The target is a pullulan synthetase from Pleosporales, or possibly one domain of it.

Target sequence: MRLSSFISLAIAGASIAAAIPMDLTNFLLVTTSQEEISQNSSELKAVSATSLFDPFHQPALLLRLTGPGYGSLPNFTLTDGTLSTIAAAPFGNQMYRYNSTRVIAGSELQFLASVQPTGNIELDAGYLLTVDGKREGWTICEGVLDQEVLSWRGNATDCTKTYVHAVLKAPY

The site is made of loops and neighbouring strands, with a mix of aromatic, aliphatic and polar side chains. The design set against it is a three-helix minibinder of 75 residues.

Starting sequence: SMELTPEQEEKLLEWFDQKSVEQLEQIIAAQRRQIARLERYAREEGNTSKLEVIRYERQILRLVEDFAARKRAQQ

Co-folded model of the target and the binder:
Amino acid sequence: MRLSSFISLAIAGASIAAAIPMDLTNFLLVTTSQEEISQNSSELKAVSATSLFDPFHQPALLLRLTGPGYGSLPNFTLTDGTLSTIAAAPFGNQMYRYNSTRVIAGSELQFLASVQPTGNIELDAGYLLTVDGKREGWTICEGVLDQEVLSWRGNATDCTKTYVHAVLKAPY
Amino acid sequence: SMELTPEQEEKLLEWFDQKSVEQLEQIIAAQRRQIARLERYAREEGNTSKLEVIRYERQILRLVEDFAARKRAQQ
């Protein structure tokens, strides 16, 4: 009986909080076992777009998990289903805009230093990274040399389910 | 065009030398998967701009394959 309209109005204020624009810029990506937003109470791992061959930057980057104490964390922008980030060119000091390719089940999320067509990534509720509107499907899979790599619906036995959140400040 | 420079090649070879043959074989497999995904994207999108990237990644694959073969022969 106390679910009055004014309580609903306060809860509906999510759109007023401005947490949800499709072109949110300057945010970090973190992985978490929790679908819902949490305050630093869970173990969060930041995500960085890096080469498969560390310390060599390839023209194609993957998202890898990093731990606390990782130096500069990359910022991302989401526009028209495509994530973008700025990263250094291979063995140079030039910075390039890397753009995500269309996410395909069973594969790592890949970034290329070229313009990409409209992708299939969205932020649900302004924070939860989804693919084709699906809230579940991100997996952390063991890559080469003990790397942890973000894949969509990875099916290797060493893959672990995760959620990916967009956050405005580093979790640690 | 996008080509491995001599400096890039030298740094890659130094990095490969730090790896065991088994680690190099894992790297080769990962590089082949990455190239296969690039080729799939190029075909599905009808986008030939990926061809130069694919050529570059194949140069790296050949380099690591050749290095691993030489290292295996020395064991």

Nothing here has been assayed: all structures and effects on binding are model predictions. Each variant is made from the parent, the best design so far, and compared with it. The first parent is the starting design, which cannot be placed reliably on the target.

Glu57→Pro, in binder helix 3, ranks lower. Neither design has a dependable pose, so contacts cannot explain this, although proline lacks a backbone NH and may disrupt the helix.

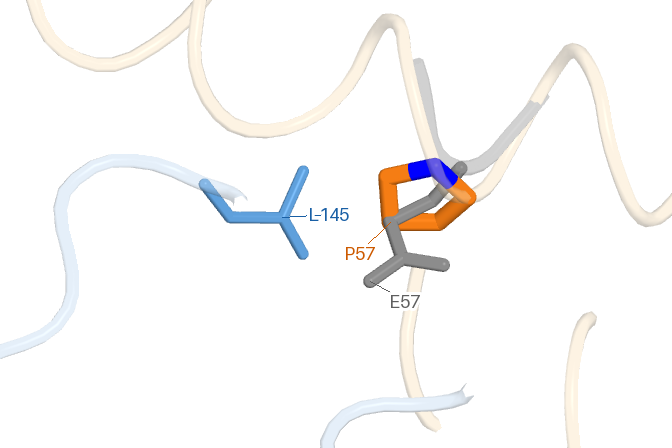
Glu57→Pro near target Leu145, with the old binder laid onto the new pose, the old side chain gray, the new one orange and target residues blue. Dashes in these pictures mark polar contacts in a single prediction; some don't hold up in repeat predictions, and the text doesn't count them.

Ile27→Leu, in helix 2, is predicted to be strongly beneficial and becomes the parent. The binder now has a well-defined pose, with Leu27 against target Leu52, Phe53 and Leu145. Leucine is the same size as isoleucine but branches farther from the backbone, which probably suits both the helix and this hydrophobic patch.

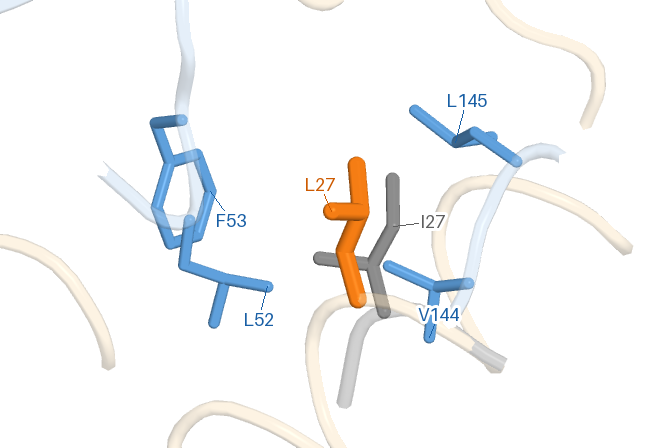
Ile27→Leu with target Leu52, Phe53, Val144 and Leu145.

Tyr56→Phe, in helix 3, is predicted to be neutral, and the parent stays. Tyrosine lies against target Phe56, Pro59 and Pro90, whereas phenylalanine meets Pro59 and Phe91. Both rings find nonpolar partners, so the hydroxyl appears dispensable.

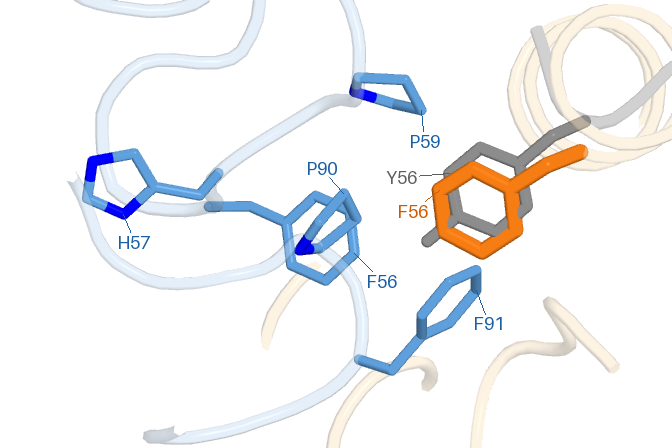
Tyr56→Phe with target Phe56, Pro59, Pro90 and Phe91.

With Phe16→Tyr, in helix 1, computed binding goes down. Phenylalanine rests on target Phe53, but tyrosine holds no consistent contact, perhaps because its hydroxyl is costly to bury. Elsewhere, binder Met2, Leu4 and Gln8 lose contacts with target aromatics, while Leu12, Trp15 and Ala30 gain partners.

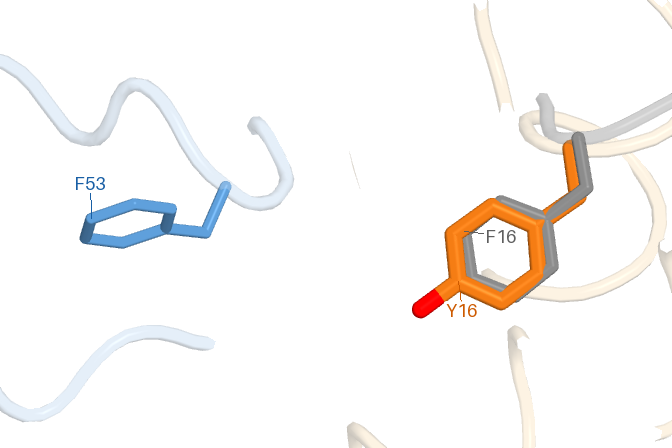
Phe16→Tyr with target Phe53.

Gln23→Phe, in helix 2, is predicted to be strongly deleterious. Glutamine lies along target Leu145, and the variant has no reliable placement. A rigid ring may be too bulky here, even beside a hydrophobic partner.

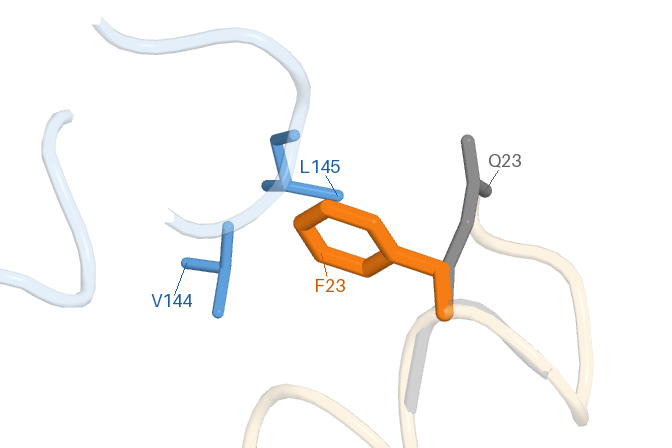
Gln23→Phe laid onto the parent's pose, with target Val144 and Leu145.

Leu27→Phe ranks far lower. Leucine's fit among target Leu52, Phe53 and Leu145 gives way to an uncertain pose. Since isoleucine also fares poorly, this patch seems to select for shape as well as hydrophobicity.

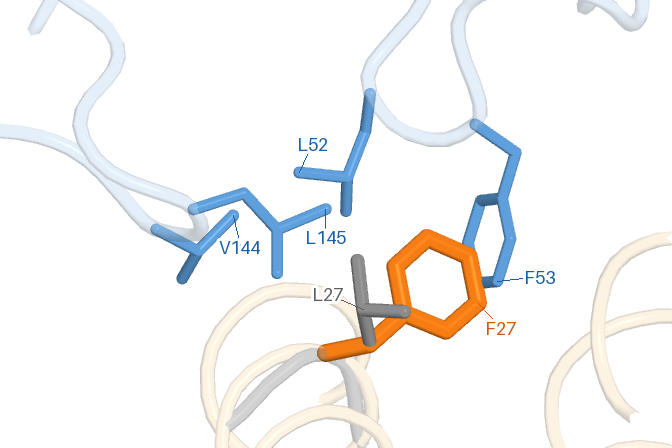
Leu27→Phe laid onto the parent's pose, with target Leu52, Phe53, Val144 and Leu145.

Met2→Phe, in the N-terminal loop, leaves predicted affinity about the same and is not kept. Methionine touches target Phe91; phenylalanine reaches Pro59, Tyr96 and Ala113 instead, while binder Lys11 picks up target Phe91. The terminus may be trading one resting place for a comparable one.

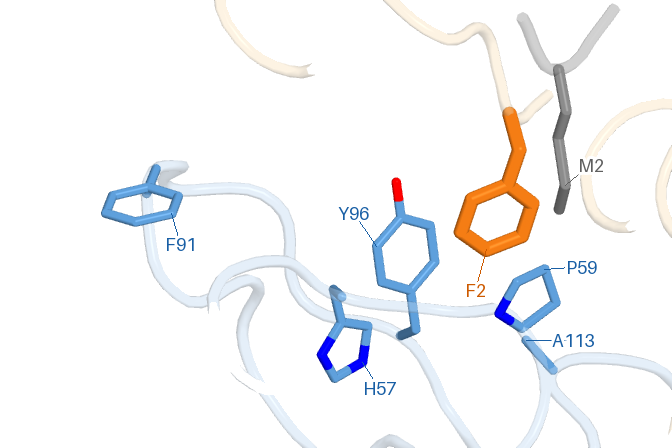
Met2→Phe with target Pro59, Phe91, Tyr96 and Ala113.

With Trp15→Ile, in helix 1, computed binding goes up sharply, and the replacement joins Leu27 in the parent. Tryptophan contacts target Phe53, Pro55 and Leu145, whereas isoleucine sits on Pro55 and Phe56. Binder Gln26 gains a hydrogen bond to the backbone of target Leu145, although binder Leu4 and Ile60 lose touch with target Phe56. The smaller side chain plausibly lets the helices settle better against these loops.

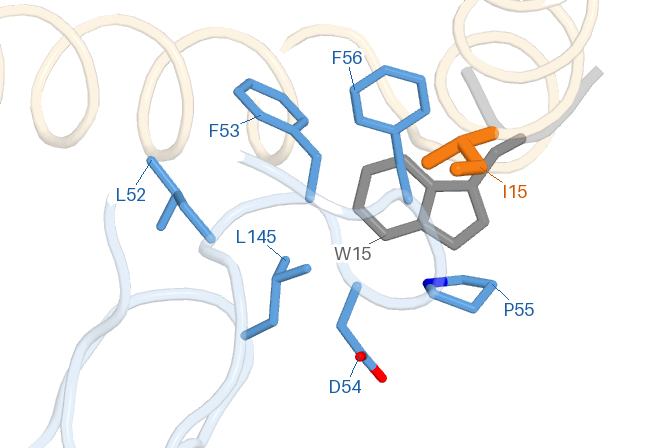
Trp15→Ile with target Phe53, Pro55, Phe56 and Leu145.

Leu27→Phe, repeated on this parent, is predicted to be strongly deleterious. Leucine here touches target Val144 as well as Leu52, Phe53 and Leu145, and phenylalanine again leaves the pose unresolved. Removing bulk at binder position 15 apparently makes no room for a ring at 27.

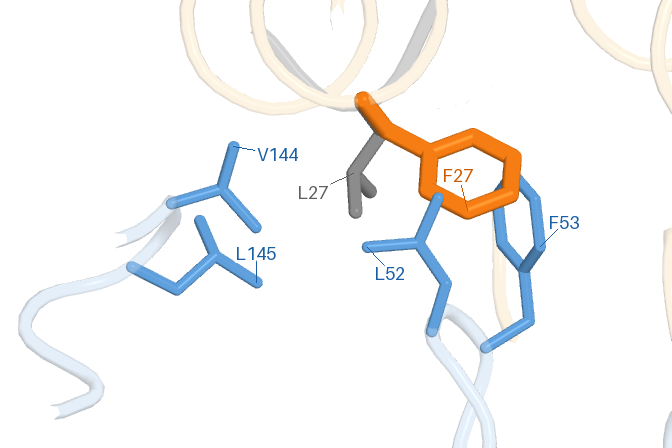
Leu27→Phe laid onto the current parent's pose, with target Leu52, Phe53, Val144 and Leu145.

For Glu57→His, predicted affinity is much lower. Glutamate hydrogen-bonds to target Gln58 and leans on Pro59; with histidine, the binder cannot be positioned with confidence. The stiffer imidazole probably cannot reproduce the geometry of that polar contact.

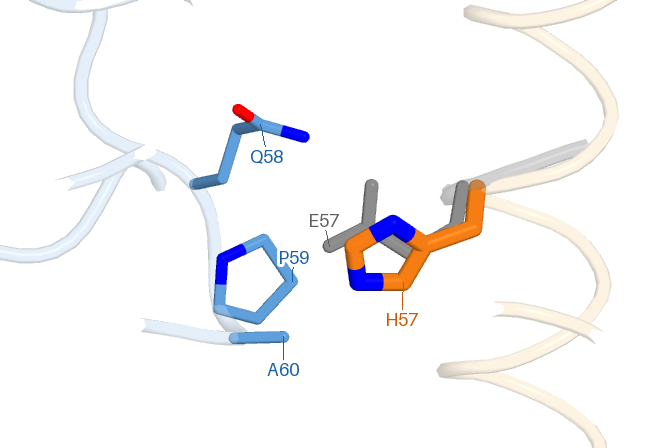
Glu57→His laid onto the parent's pose, with target Gln58, Pro59 and Ala60.

Leu12→Tyr, in helix 1, ranks far lower. Leucine covers target Phe56, while tyrosine moves to Phe53 and Gln58. Binder Gln8 also leaves target Phe56 for Phe91, and binder Lys11 and Ala30 gain contacts. The larger residue seems to push helix 1 into a less favorable arrangement.

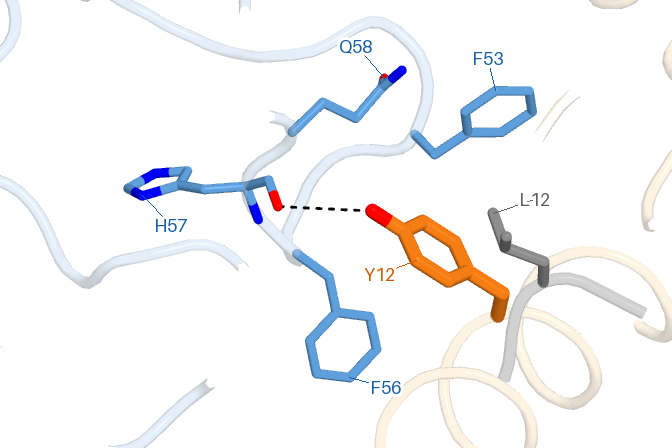
Leu12→Tyr with target Phe53, Phe56 and Gln58.

Gln8→His, in helix 1, is predicted to be neutral and is not carried forward. Both residues touch target Phe56 and hydrogen-bond to the Pro90 backbone, which may explain the tie. Histidine's added contact with target Phe91 and the rearranged hydrogen bonds of binder Tyr41 and Lys50 bring no net gain.

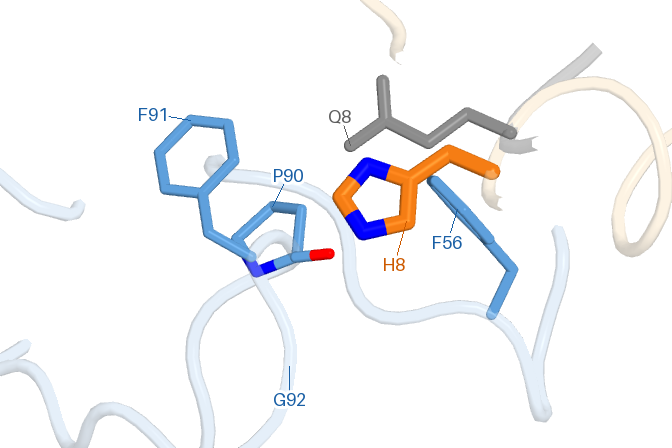
Gln8→His with target Phe56, Pro90 and Phe91.

Lys50→Ala, in helix 3, ranks higher and becomes the parent. Lysine lies against target Leu112, which alanine only grazes. Binder Asn47 gains a hydrogen bond to target Gln116, and binder Met2 and Ala30 reach target Pro59 and Val144, respectively. In exchange, binder Gln26 loses its bond to target Leu145, and binder Leu27 its contact with target Val144. The benefit is probably indirect, through altered seating or alanine's preference for helices.

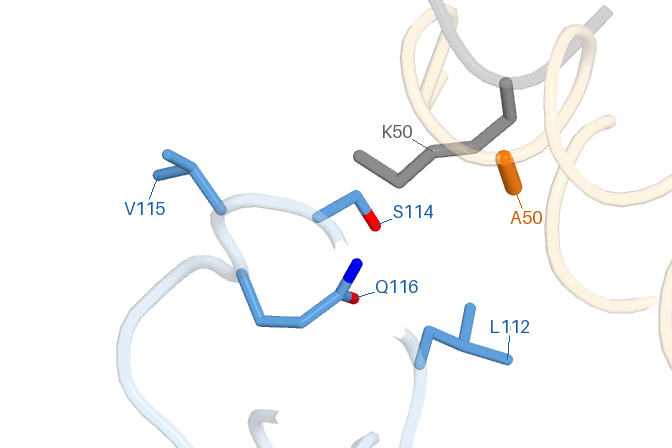
Lys50→Ala with target Leu112, Ser114, Val115 and Gln116.

With Tyr41→Leu, in helix 2, computed binding is essentially unchanged, and the parent stays. Tyrosine touches target Thr101 and hydrogen-bonds to Gln116; leucine keeps Thr101 and trades Gln116 for Ile104. Nonpolar contact may offset the lost bond, though contacts also shift elsewhere.

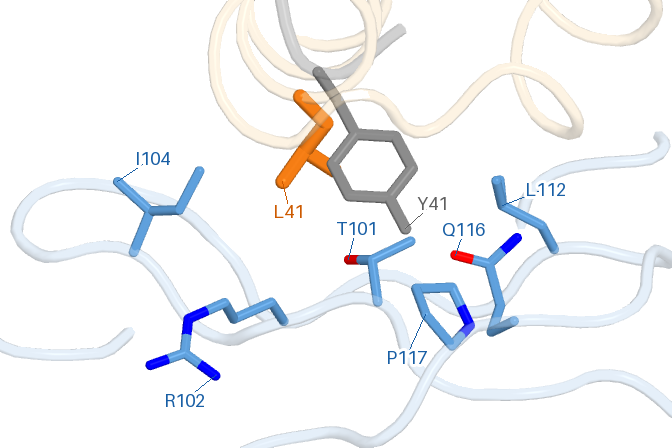
Tyr41→Leu with target Thr101, Ile104 and Gln116.

Tyr56→Leu ranks about level with the parent and is not kept. Leucine retains target Pro59 and Pro90 and exchanges Phe56 for Phe91. Together with the phenylalanine variant, this suggests that nonpolar bulk is enough here, with or without a ring.

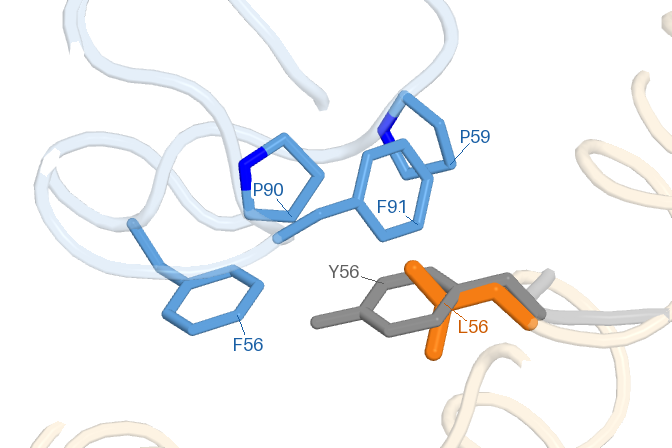
Tyr56→Leu with target Phe56, Pro59, Pro90 and Phe91.

The best design overall is Trp15→Ile/Ile27→Leu/Lys50→Ala. It ranks far higher than the start and has a confidently modelled interface.

Final sequence: SMELTPEQEEKLLEIFDQKSVEQLEQLIAAQRRQIARLERYAREEGNTSALEVIRYERQILRLVEDFAARKRAQQ

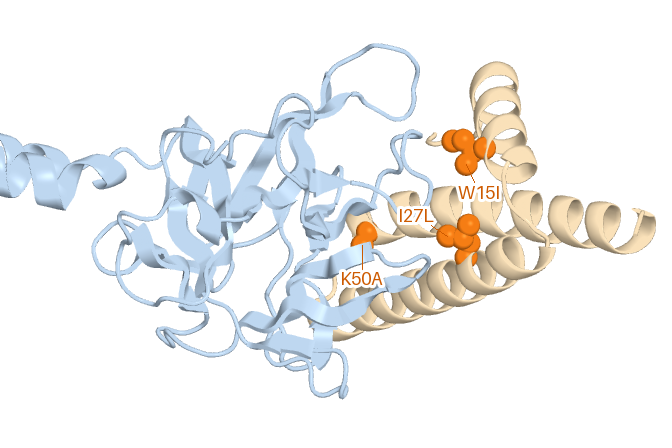
The final complex, with the target pale blue, the binder pale orange and the side chains that differ from the start as orange spheres.

Against this target, the predictions favor a hydrophobic core of closely fitted, mostly medium-sized side chains. Binder Leu27 sits among target Leu52, Phe53 and Leu145, binder Leu12 and Ile15 cover target Phe56, and binder Phe16, Ile60 and Val64 gather around target Phe53.

Polar contacts flank this core. Binder Glu57 hydrogen-bonds to target Gln58 and the Ala60 backbone, and both replacements tried there rank lower. Binder Gln31, Arg37, Asn47 and Ser49 engage target Gln58, Glu108, Gln116 and Ser114, respectively, though no variant tests them.

On the binder, alanine is favored over lysine at position 50, while positions 2, 8, 41 and 56 tolerate the alternatives tried. The predictions argue against isoleucine at 27, proline or histidine at 57, and an added hydroxyl at 16. Most consistently, they disfavor bulky aromatics where a leaner side chain fits: tyrosine at 12, tryptophan at 15, and phenylalanine at 23 or 27.